Researcher: An aspartate followed by two histidines stands out on one strand of our target, the ATP synthase epsilon chain of Streptococcus pyogenes serotype M2. The binder is an antibody Fv.

Target: MTQMTVQVVTPDGIKYDHHAKCISVTTPDGEMGILPNHINLIAPLQVHEMKIRRGGEDEKVDWIAINGGIIEIKDNVVTIVADSAERDRDIDVSRAERAKLRAEREIAQAETTHNIDEVRRAKVALRRALNRINVSKK

Starting design: VH: QVQLVQSGAEVKKPGASVKVSCKASGYSLLFDLIHWVRQAPGQGLEWMGRIIPLKGWIKYAPRLQDRVTMTRDTSTSTVYMELSSLRSEDTAVYYCARYSDGGLSYWGQGTTVTVSS VL: DVVMTQSPLSLPVTLGQPASISCKSSQSLLDDDEEYRLNWFQQRPGQSPRRLIYWASNRASGVPDRFSGSGSGTDFTLKISRVEAEDVGVYYCMQNLHTPLTFGQGTRLEIK

How do they meet?

Modeller: All the structures and binding effects here are computed predictions, not laboratory measurements. Numbering is sequential along each chain; binder residues are marked heavy or light, and the rest are the target's. Both chains meet that aspartate, Asp17. The light chain covers His18 and His19, while the heavy chain lies across Ile42, Ile70 and Val81. The best design so far is our reference.

Researcher: What comes of heavy leucine 33 to valine, heavy tryptophan 57 to serine, heavy aspartate 101 to tyrosine and light glutamate 35 to valine?

Modeller: In that order, the originals touch Ile14; Thr10, Pro11 and Val81; Thr5; and His18. Predicted binding is reduced. Heavy Val33 shifts to Val9, and heavy Ser57 reaches only Pro11. Losing the broad tryptophan ring may hurt, though no substitution is isolated.

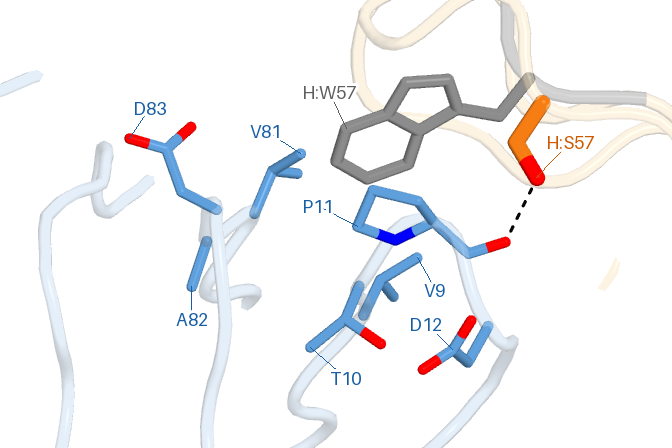
Heavy tryptophan 57 to serine near Pro11 and Val81, with the old side chain gray, the new one orange and target residues blue. The close-ups each come from a single predicted structure, whose polar contacts are dashed; some don't hold up in repeat predictions, and the text doesn't count them.

Researcher: And heavy aspartate 101 to serine alone?

Modeller: The aspartate hydrogen-bonds to Thr5. This variant ranks higher and becomes the reference. Serine keeps the bond and also nestles against Thr5, as does light Trp55, while heavy Ser100 meets Val77. A closer fit probably helps.

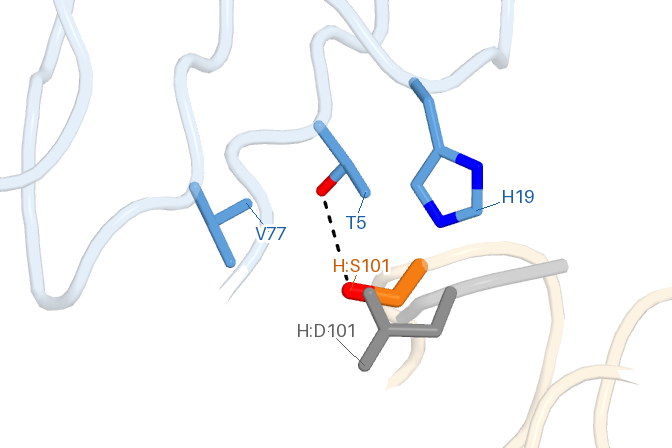
Heavy aspartate 101 to serine, with Thr5, His19 and Val77.

Researcher: What about heavy tyrosine 99 to tryptophan, heavy serine 100 to leucine and heavy serine 101 to asparagine?

Modeller: The tyrosine touches Ile14 and Asp17, and the serines touch Val77 and Thr5 respectively. The modelled interaction gets stronger, so all three carry forward. Heavy Trp99 and heavy Asn101 preserve hydrogen bonds to Asp17 and Thr5, heavy Leu100 spans Thr5 and Val77, and the heavy Gly102 backbone gains a bond to Asp17. The whole loop seems better seated.

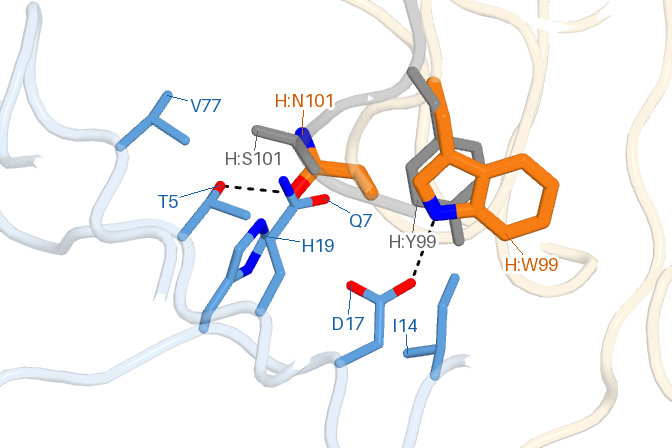
Heavy tyrosine 99 to tryptophan and heavy serine 101 to asparagine, near Thr5, Ile14 and Asp17.

Researcher: How do heavy leucine 29 to phenylalanine, light glutamate 34 to glycine and light glutamate 35 to isoleucine fare?

Modeller: The first two have no lasting target contact, and light Glu35 grazes His18. Predicted binding is unchanged, so the reference stays. Light Ile35 rests on His18, but small gains and losses elsewhere may cancel.

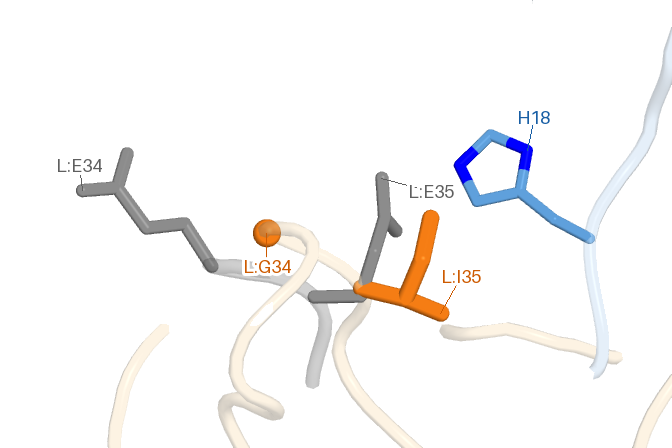
Light glutamate 35 to isoleucine and light glutamate 34 to glycine, with His18.

Researcher: Take heavy leucine 30 to glycine, heavy isoleucine 52 to leucine, heavy asparagine 101 to aspartate and light threonine 99 to leucine.

Modeller: Only heavy Ile52, on Val9, and heavy Asn101, on Thr5, make consistent contact. The variant ranks about level. Heavy Leu52 moves to Val81, and heavy Asp101 bonds to Thr5 and His19 while light Tyr54 loses its His19 bond, plausibly an even trade.

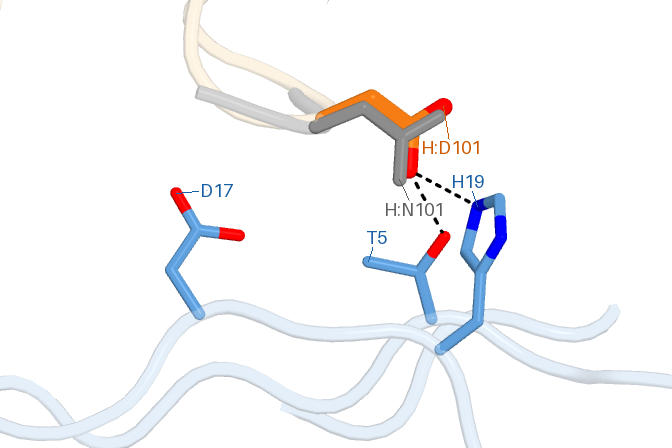
Heavy asparagine 101 to aspartate, with Thr5, Asp17 and His19.

Researcher: Suppose we combine heavy leucine 29 to phenylalanine, heavy isoleucine 52 to leucine and light glutamate 35 to isoleucine?

Modeller: Heavy Leu29 has no regular partner, heavy Ile52 touches Val9, and light Glu35 brushes His18. The modelled interaction holds steady. Packing appears at Val81 and His18, perhaps offset by heavy Trp99 losing its Asp17 bond.

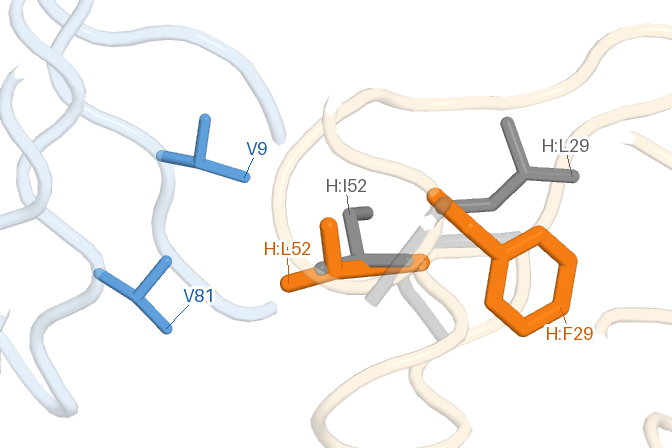
Heavy isoleucine 52 to leucine and heavy leucine 29 to phenylalanine, with Val9 and Val81.

Researcher: What happens with heavy phenylalanine 31 to arginine, heavy leucine 100 to asparagine and light glutamate 35 to glutamine?

Modeller: The phenylalanine lies against Ile42, Ile70, Glu72 and Val81, the leucine covers Thr5 and Val77, and the glutamate skims His18. Predicted binding is far weaker. Heavy Arg31 forms a salt bridge with Glu72 but leaves Ile70 and Val81, and heavy Asn100 keeps only Val77. The new charge pair probably cannot repay the lost hydrophobic contact, though the blame may be shared.

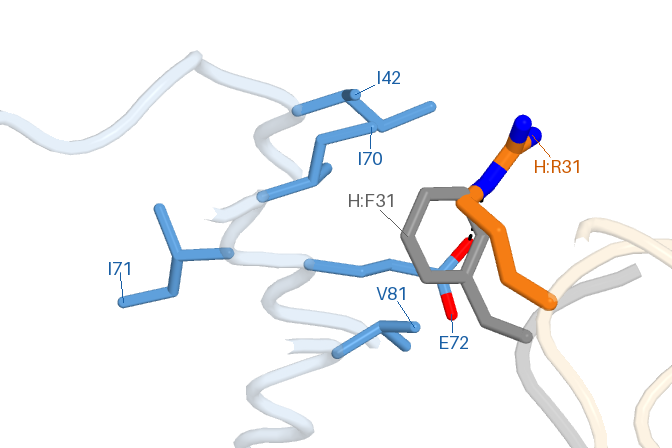
Heavy phenylalanine 31 to arginine, among Ile42, Ile70, Glu72 and Val81.

Researcher: And heavy tryptophan 99 to tyrosine, heavy asparagine 101 to aspartate and light threonine 99 to valine?

Modeller: The tryptophan meets Ile14 and Asp17, the asparagine meets Thr5, and the threonine has no stable contact. Predicted binding stays much the same. Tyrosine keeps both partners, apparently filling the same role, while heavy Asp101 again gains a His19 bond as light Tyr54 loses one.

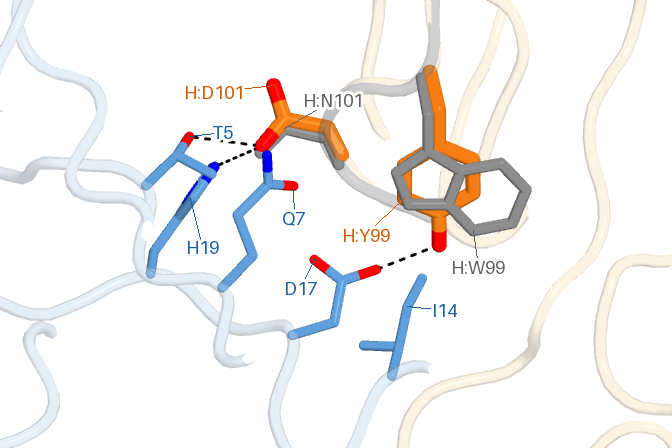
Heavy tryptophan 99 to tyrosine and heavy asparagine 101 to aspartate, near Thr5, Asp17 and His19.

Researcher: What does heavy asparagine 101 to histidine do?

Modeller: Asparagine sits against Thr5 and hydrogen-bonds to it. The variant ranks alongside the reference. Histidine reaches further, bonding to Asp17 and His19, but heavy Trp99 and light Tyr54 lose their bonds to those residues. It seems to replace its neighbours' interactions more than add to them.

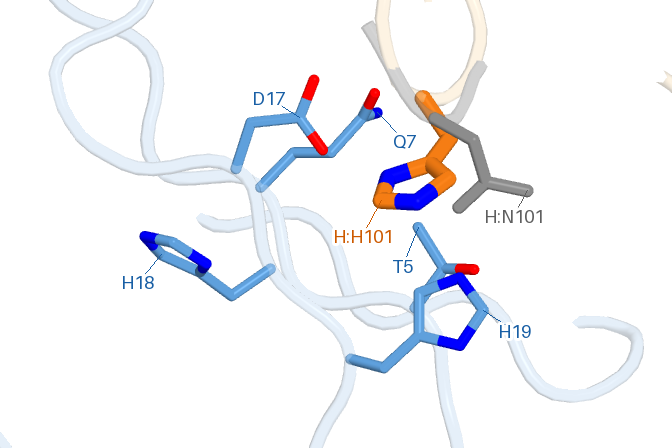
Heavy asparagine 101 to histidine, with Thr5, Asp17, His18 and His19.

Researcher: And heavy leucine 100 to proline?

Modeller: Leucine bridges Thr5 and Val77. The variant underperforms in silico. Proline retains only Val77, and the heavy Gly102 backbone loses its Asp17 bond. Proline restricts backbone geometry, so it may distort the loop.

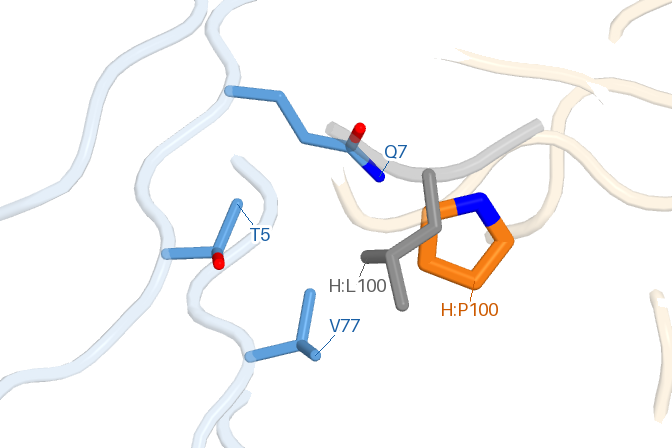
Heavy leucine 100 to proline, with Thr5, Gln7 and Val77.

Researcher: Consider heavy phenylalanine 31 to leucine, heavy tryptophan 57 to leucine, light arginine 37 to tyrosine and light tyrosine 54 to phenylalanine.

Modeller: The two heavy rings cover Val81 and its surroundings, light Arg37 bonds to the Asp17 backbone, and light Tyr54 bonds to His19. This ranks far lower. No reliable pose emerges, so the new contacts are unknown. Shrinking two rings while disturbing two hydrogen bonds may remove too much support.

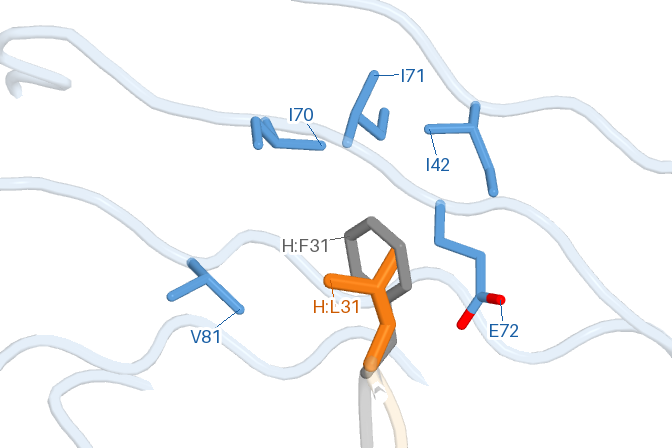
Heavy phenylalanine 31 to leucine, with Ile42, Ile70 and Val81.

Researcher: What of heavy leucine 29 to phenylalanine, light glutamate 34 to glycine, light glutamate 35 to valine and light histidine 98 to glutamine?

Modeller: Their only regular contact is light Glu35 grazing His18. Predicted binding is unchanged. Light Val35 is just as marginal, so these positions seem peripheral.

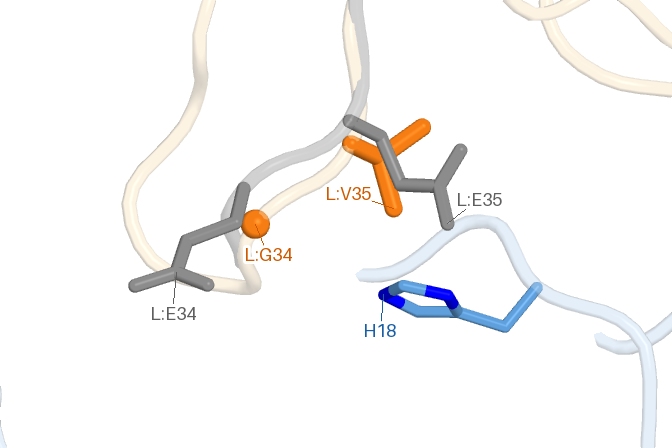
Light glutamate 35 to valine and light glutamate 34 to glycine, with His18.

Researcher: How does heavy tryptophan 99 to threonine compare?

Modeller: Tryptophan leans on Ile14 and hydrogen-bonds to Asp17. The modelled interaction gets weaker. Threonine only skims Gln7 and Ile14; despite its hydroxyl, it is probably too short to bond to Asp17.

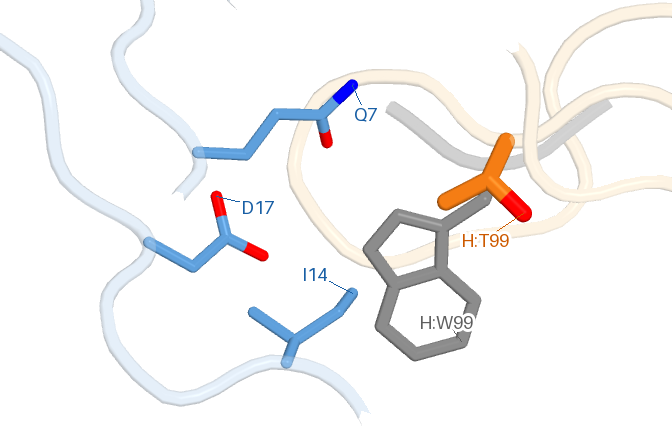
Heavy tryptophan 99 to threonine, with Gln7, Ile14 and Asp17.

Researcher: And heavy tyrosine 27 to tryptophan, heavy tryptophan 57 to phenylalanine, light aspartate 32 to tryptophan and light tryptophan 55 to histidine?

Modeller: In order, the originals touch Lys74; Thr10, Pro11 and Val81 through Asp83; Arg89; and Asp17 through His19. Predicted binding is reduced. Light Trp32 adds packing around Arg87 and Arg89, but heavy Phe57 gives up Ala82 and Asp83, heavy Trp27 hardly reaches Lys74, and light His55 only brushes Asp17. The losses apparently dominate.

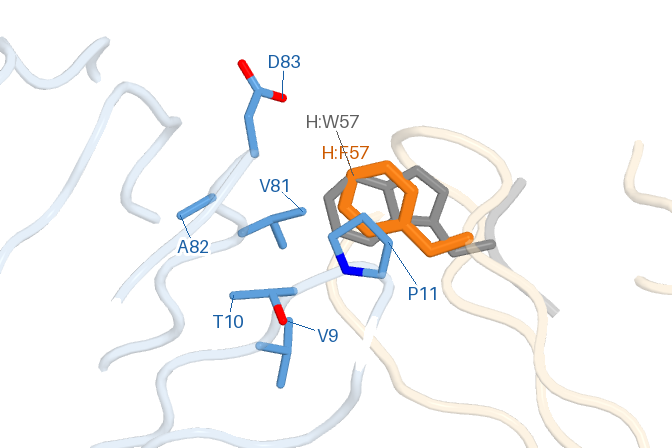
Heavy tryptophan 57 to phenylalanine, with Pro11, Val81, Ala82 and Asp83.

Researcher: What follows from heavy aspartate 32 to glutamine, heavy isoleucine 52 to leucine, light glutamate 35 to isoleucine and light alanine 60 to aspartate?

Modeller: Heavy Ile52 touches Val9 and light Glu35 grazes His18; the others lack steady partners. The variant outperforms the reference in silico and replaces it. Heavy Leu52 rests on Val81, light Ile35 rests on His18, and light Asp33 gains a salt bridge with Arg54. Heavy Gln32 brushes Glu72, so removing a negative charge there may help. The leucine and isoleucine appear together in an earlier tie, however, and the contacts do not settle the cause.

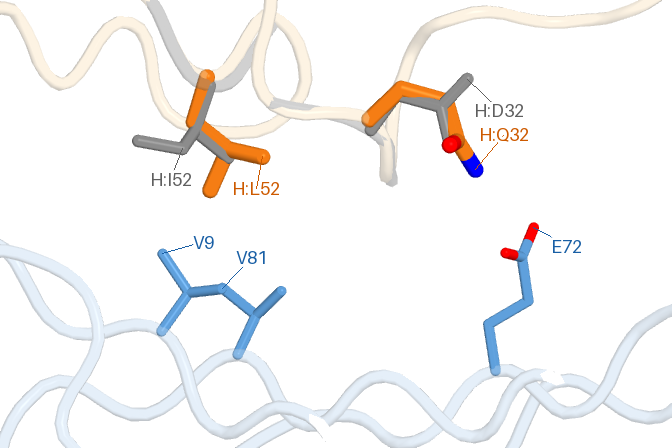
Heavy isoleucine 52 to leucine and heavy aspartate 32 to glutamine, with Val9, Glu72 and Val81.

Researcher: What about heavy tyrosine 27 to aspartate?

Modeller: Tyrosine lies along Lys74. Predicted binding is about the same. Aspartate forms a salt bridge with that lysine, seemingly a fair exchange for the packing.

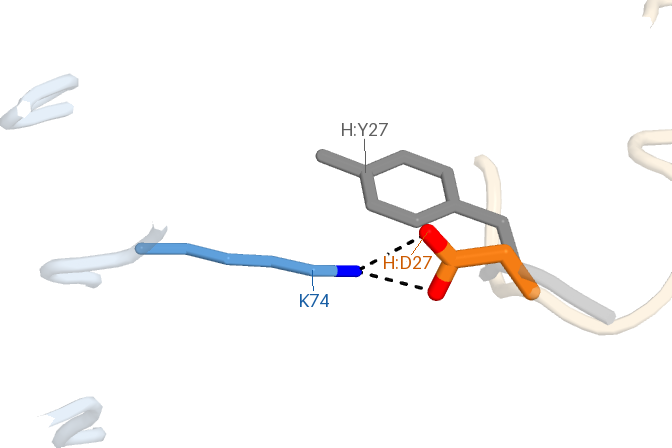
Heavy tyrosine 27 to aspartate, beside Lys74.

Researcher: Take heavy tryptophan 99 to leucine, heavy asparagine 101 to tyrosine, light aspartate 33 to glutamate and light tryptophan 55 to arginine.

Modeller: The originals respectively meet Ile14 and Asp17; Thr5 and His19; His18, Arg54, Arg87 and Arg89; and Asp17 through His19. The variant ranks lower. Light Glu33 keeps the salt bridges, but heavy Leu99 and heavy Tyr101 pack without the former hydrogen bonds. Light Arg55 pairs with Asp17 and leaves both histidines. Any of these losses could contribute.

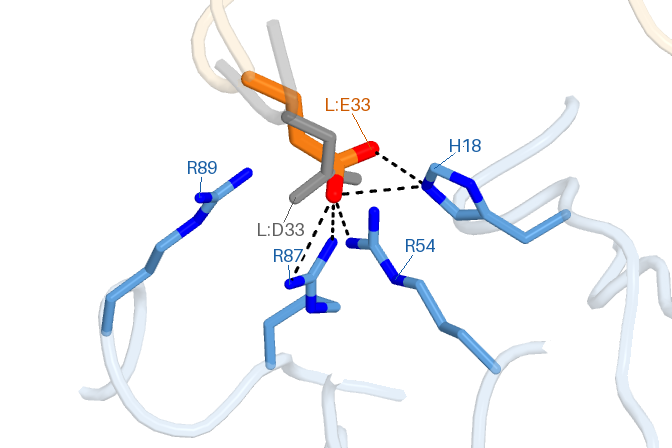
Light aspartate 33 to glutamate, with His18, Arg54, Arg87 and Arg89.

Researcher: And heavy tryptophan 99 to tyrosine by itself?

Modeller: Tryptophan still touches Ile14 and bonds to Asp17. The modelled interaction is essentially unchanged. Tyrosine does both, suggesting that either ring with a hydrogen-bond donor serves.

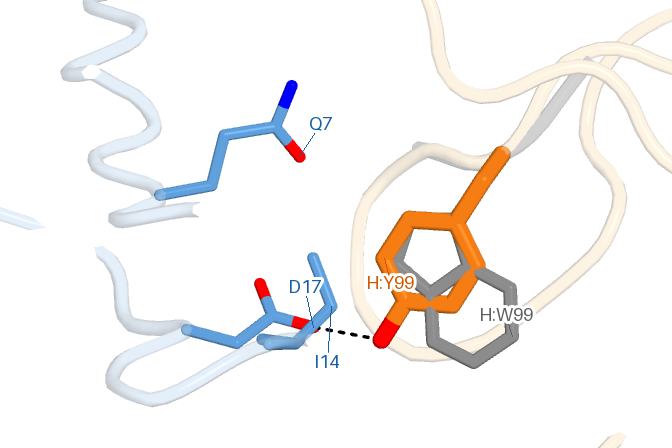
Heavy tryptophan 99 to tyrosine, with Gln7, Ile14 and Asp17.

Researcher: Which design ranks highest overall?

Modeller: The one with heavy Gln32, Leu52, Trp99, Leu100 and Asn101, plus light Ile35 and Asp60. Its predicted binding is far stronger than the starting design's, with a confidently modelled interface.

Its sequence: VH: QVQLVQSGAEVKKPGASVKVSCKASGYSLLFQLIHWVRQAPGQGLEWMGRILPLKGWIKYAPRLQDRVTMTRDTSTSTVYMELSSLRSEDTAVYYCARWLNGGLSYWGQGTTVTVSS VL: DVVMTQSPLSLPVTLGQPASISCKSSQSLLDDDEIYRLNWFQQRPGQSPRRLIYWASNRDSGVPDRFSGSGSGTDFTLKISRVEAEDVGVYYCMQNLHTPLTFGQGTRLEIK

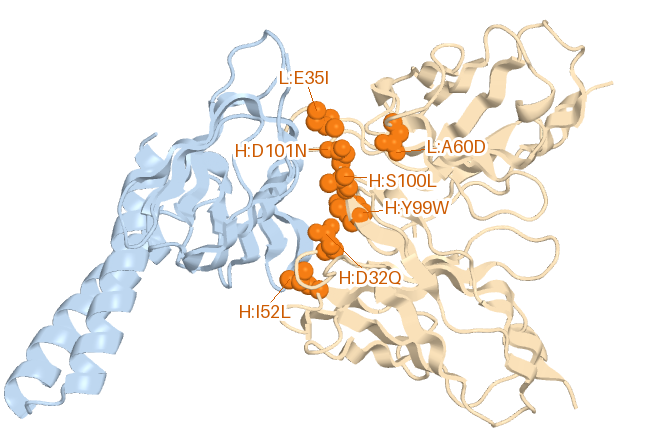
The final complex, with the target pale blue, the binder pale orange and side chains that differ from the start as orange spheres.

Researcher: What does this target want from a binder?

Modeller: The clearest preferences, from single substitutions, lie in the third heavy loop. The predictions favor tryptophan or tyrosine at heavy 99 to span Ile14 and Asp17, and leucine over proline at heavy 100. Heavy 101 suits a polar residue against Thr5: serine outranks aspartate, and histidine matches asparagine.

Less directly, they favor keeping large aromatic rings: heavy Phe31 and heavy Trp57 around Val81, and light Tyr54 and light Trp55 along Asp17 through His19. An acid at light 33 complements the target's arginines, while heavy 27 accepts tyrosine or aspartate against Lys74. They argue against shortening heavy 99, putting proline at heavy 100, or trading the central rings for smaller or charged side chains, even when a salt bridge appears in return.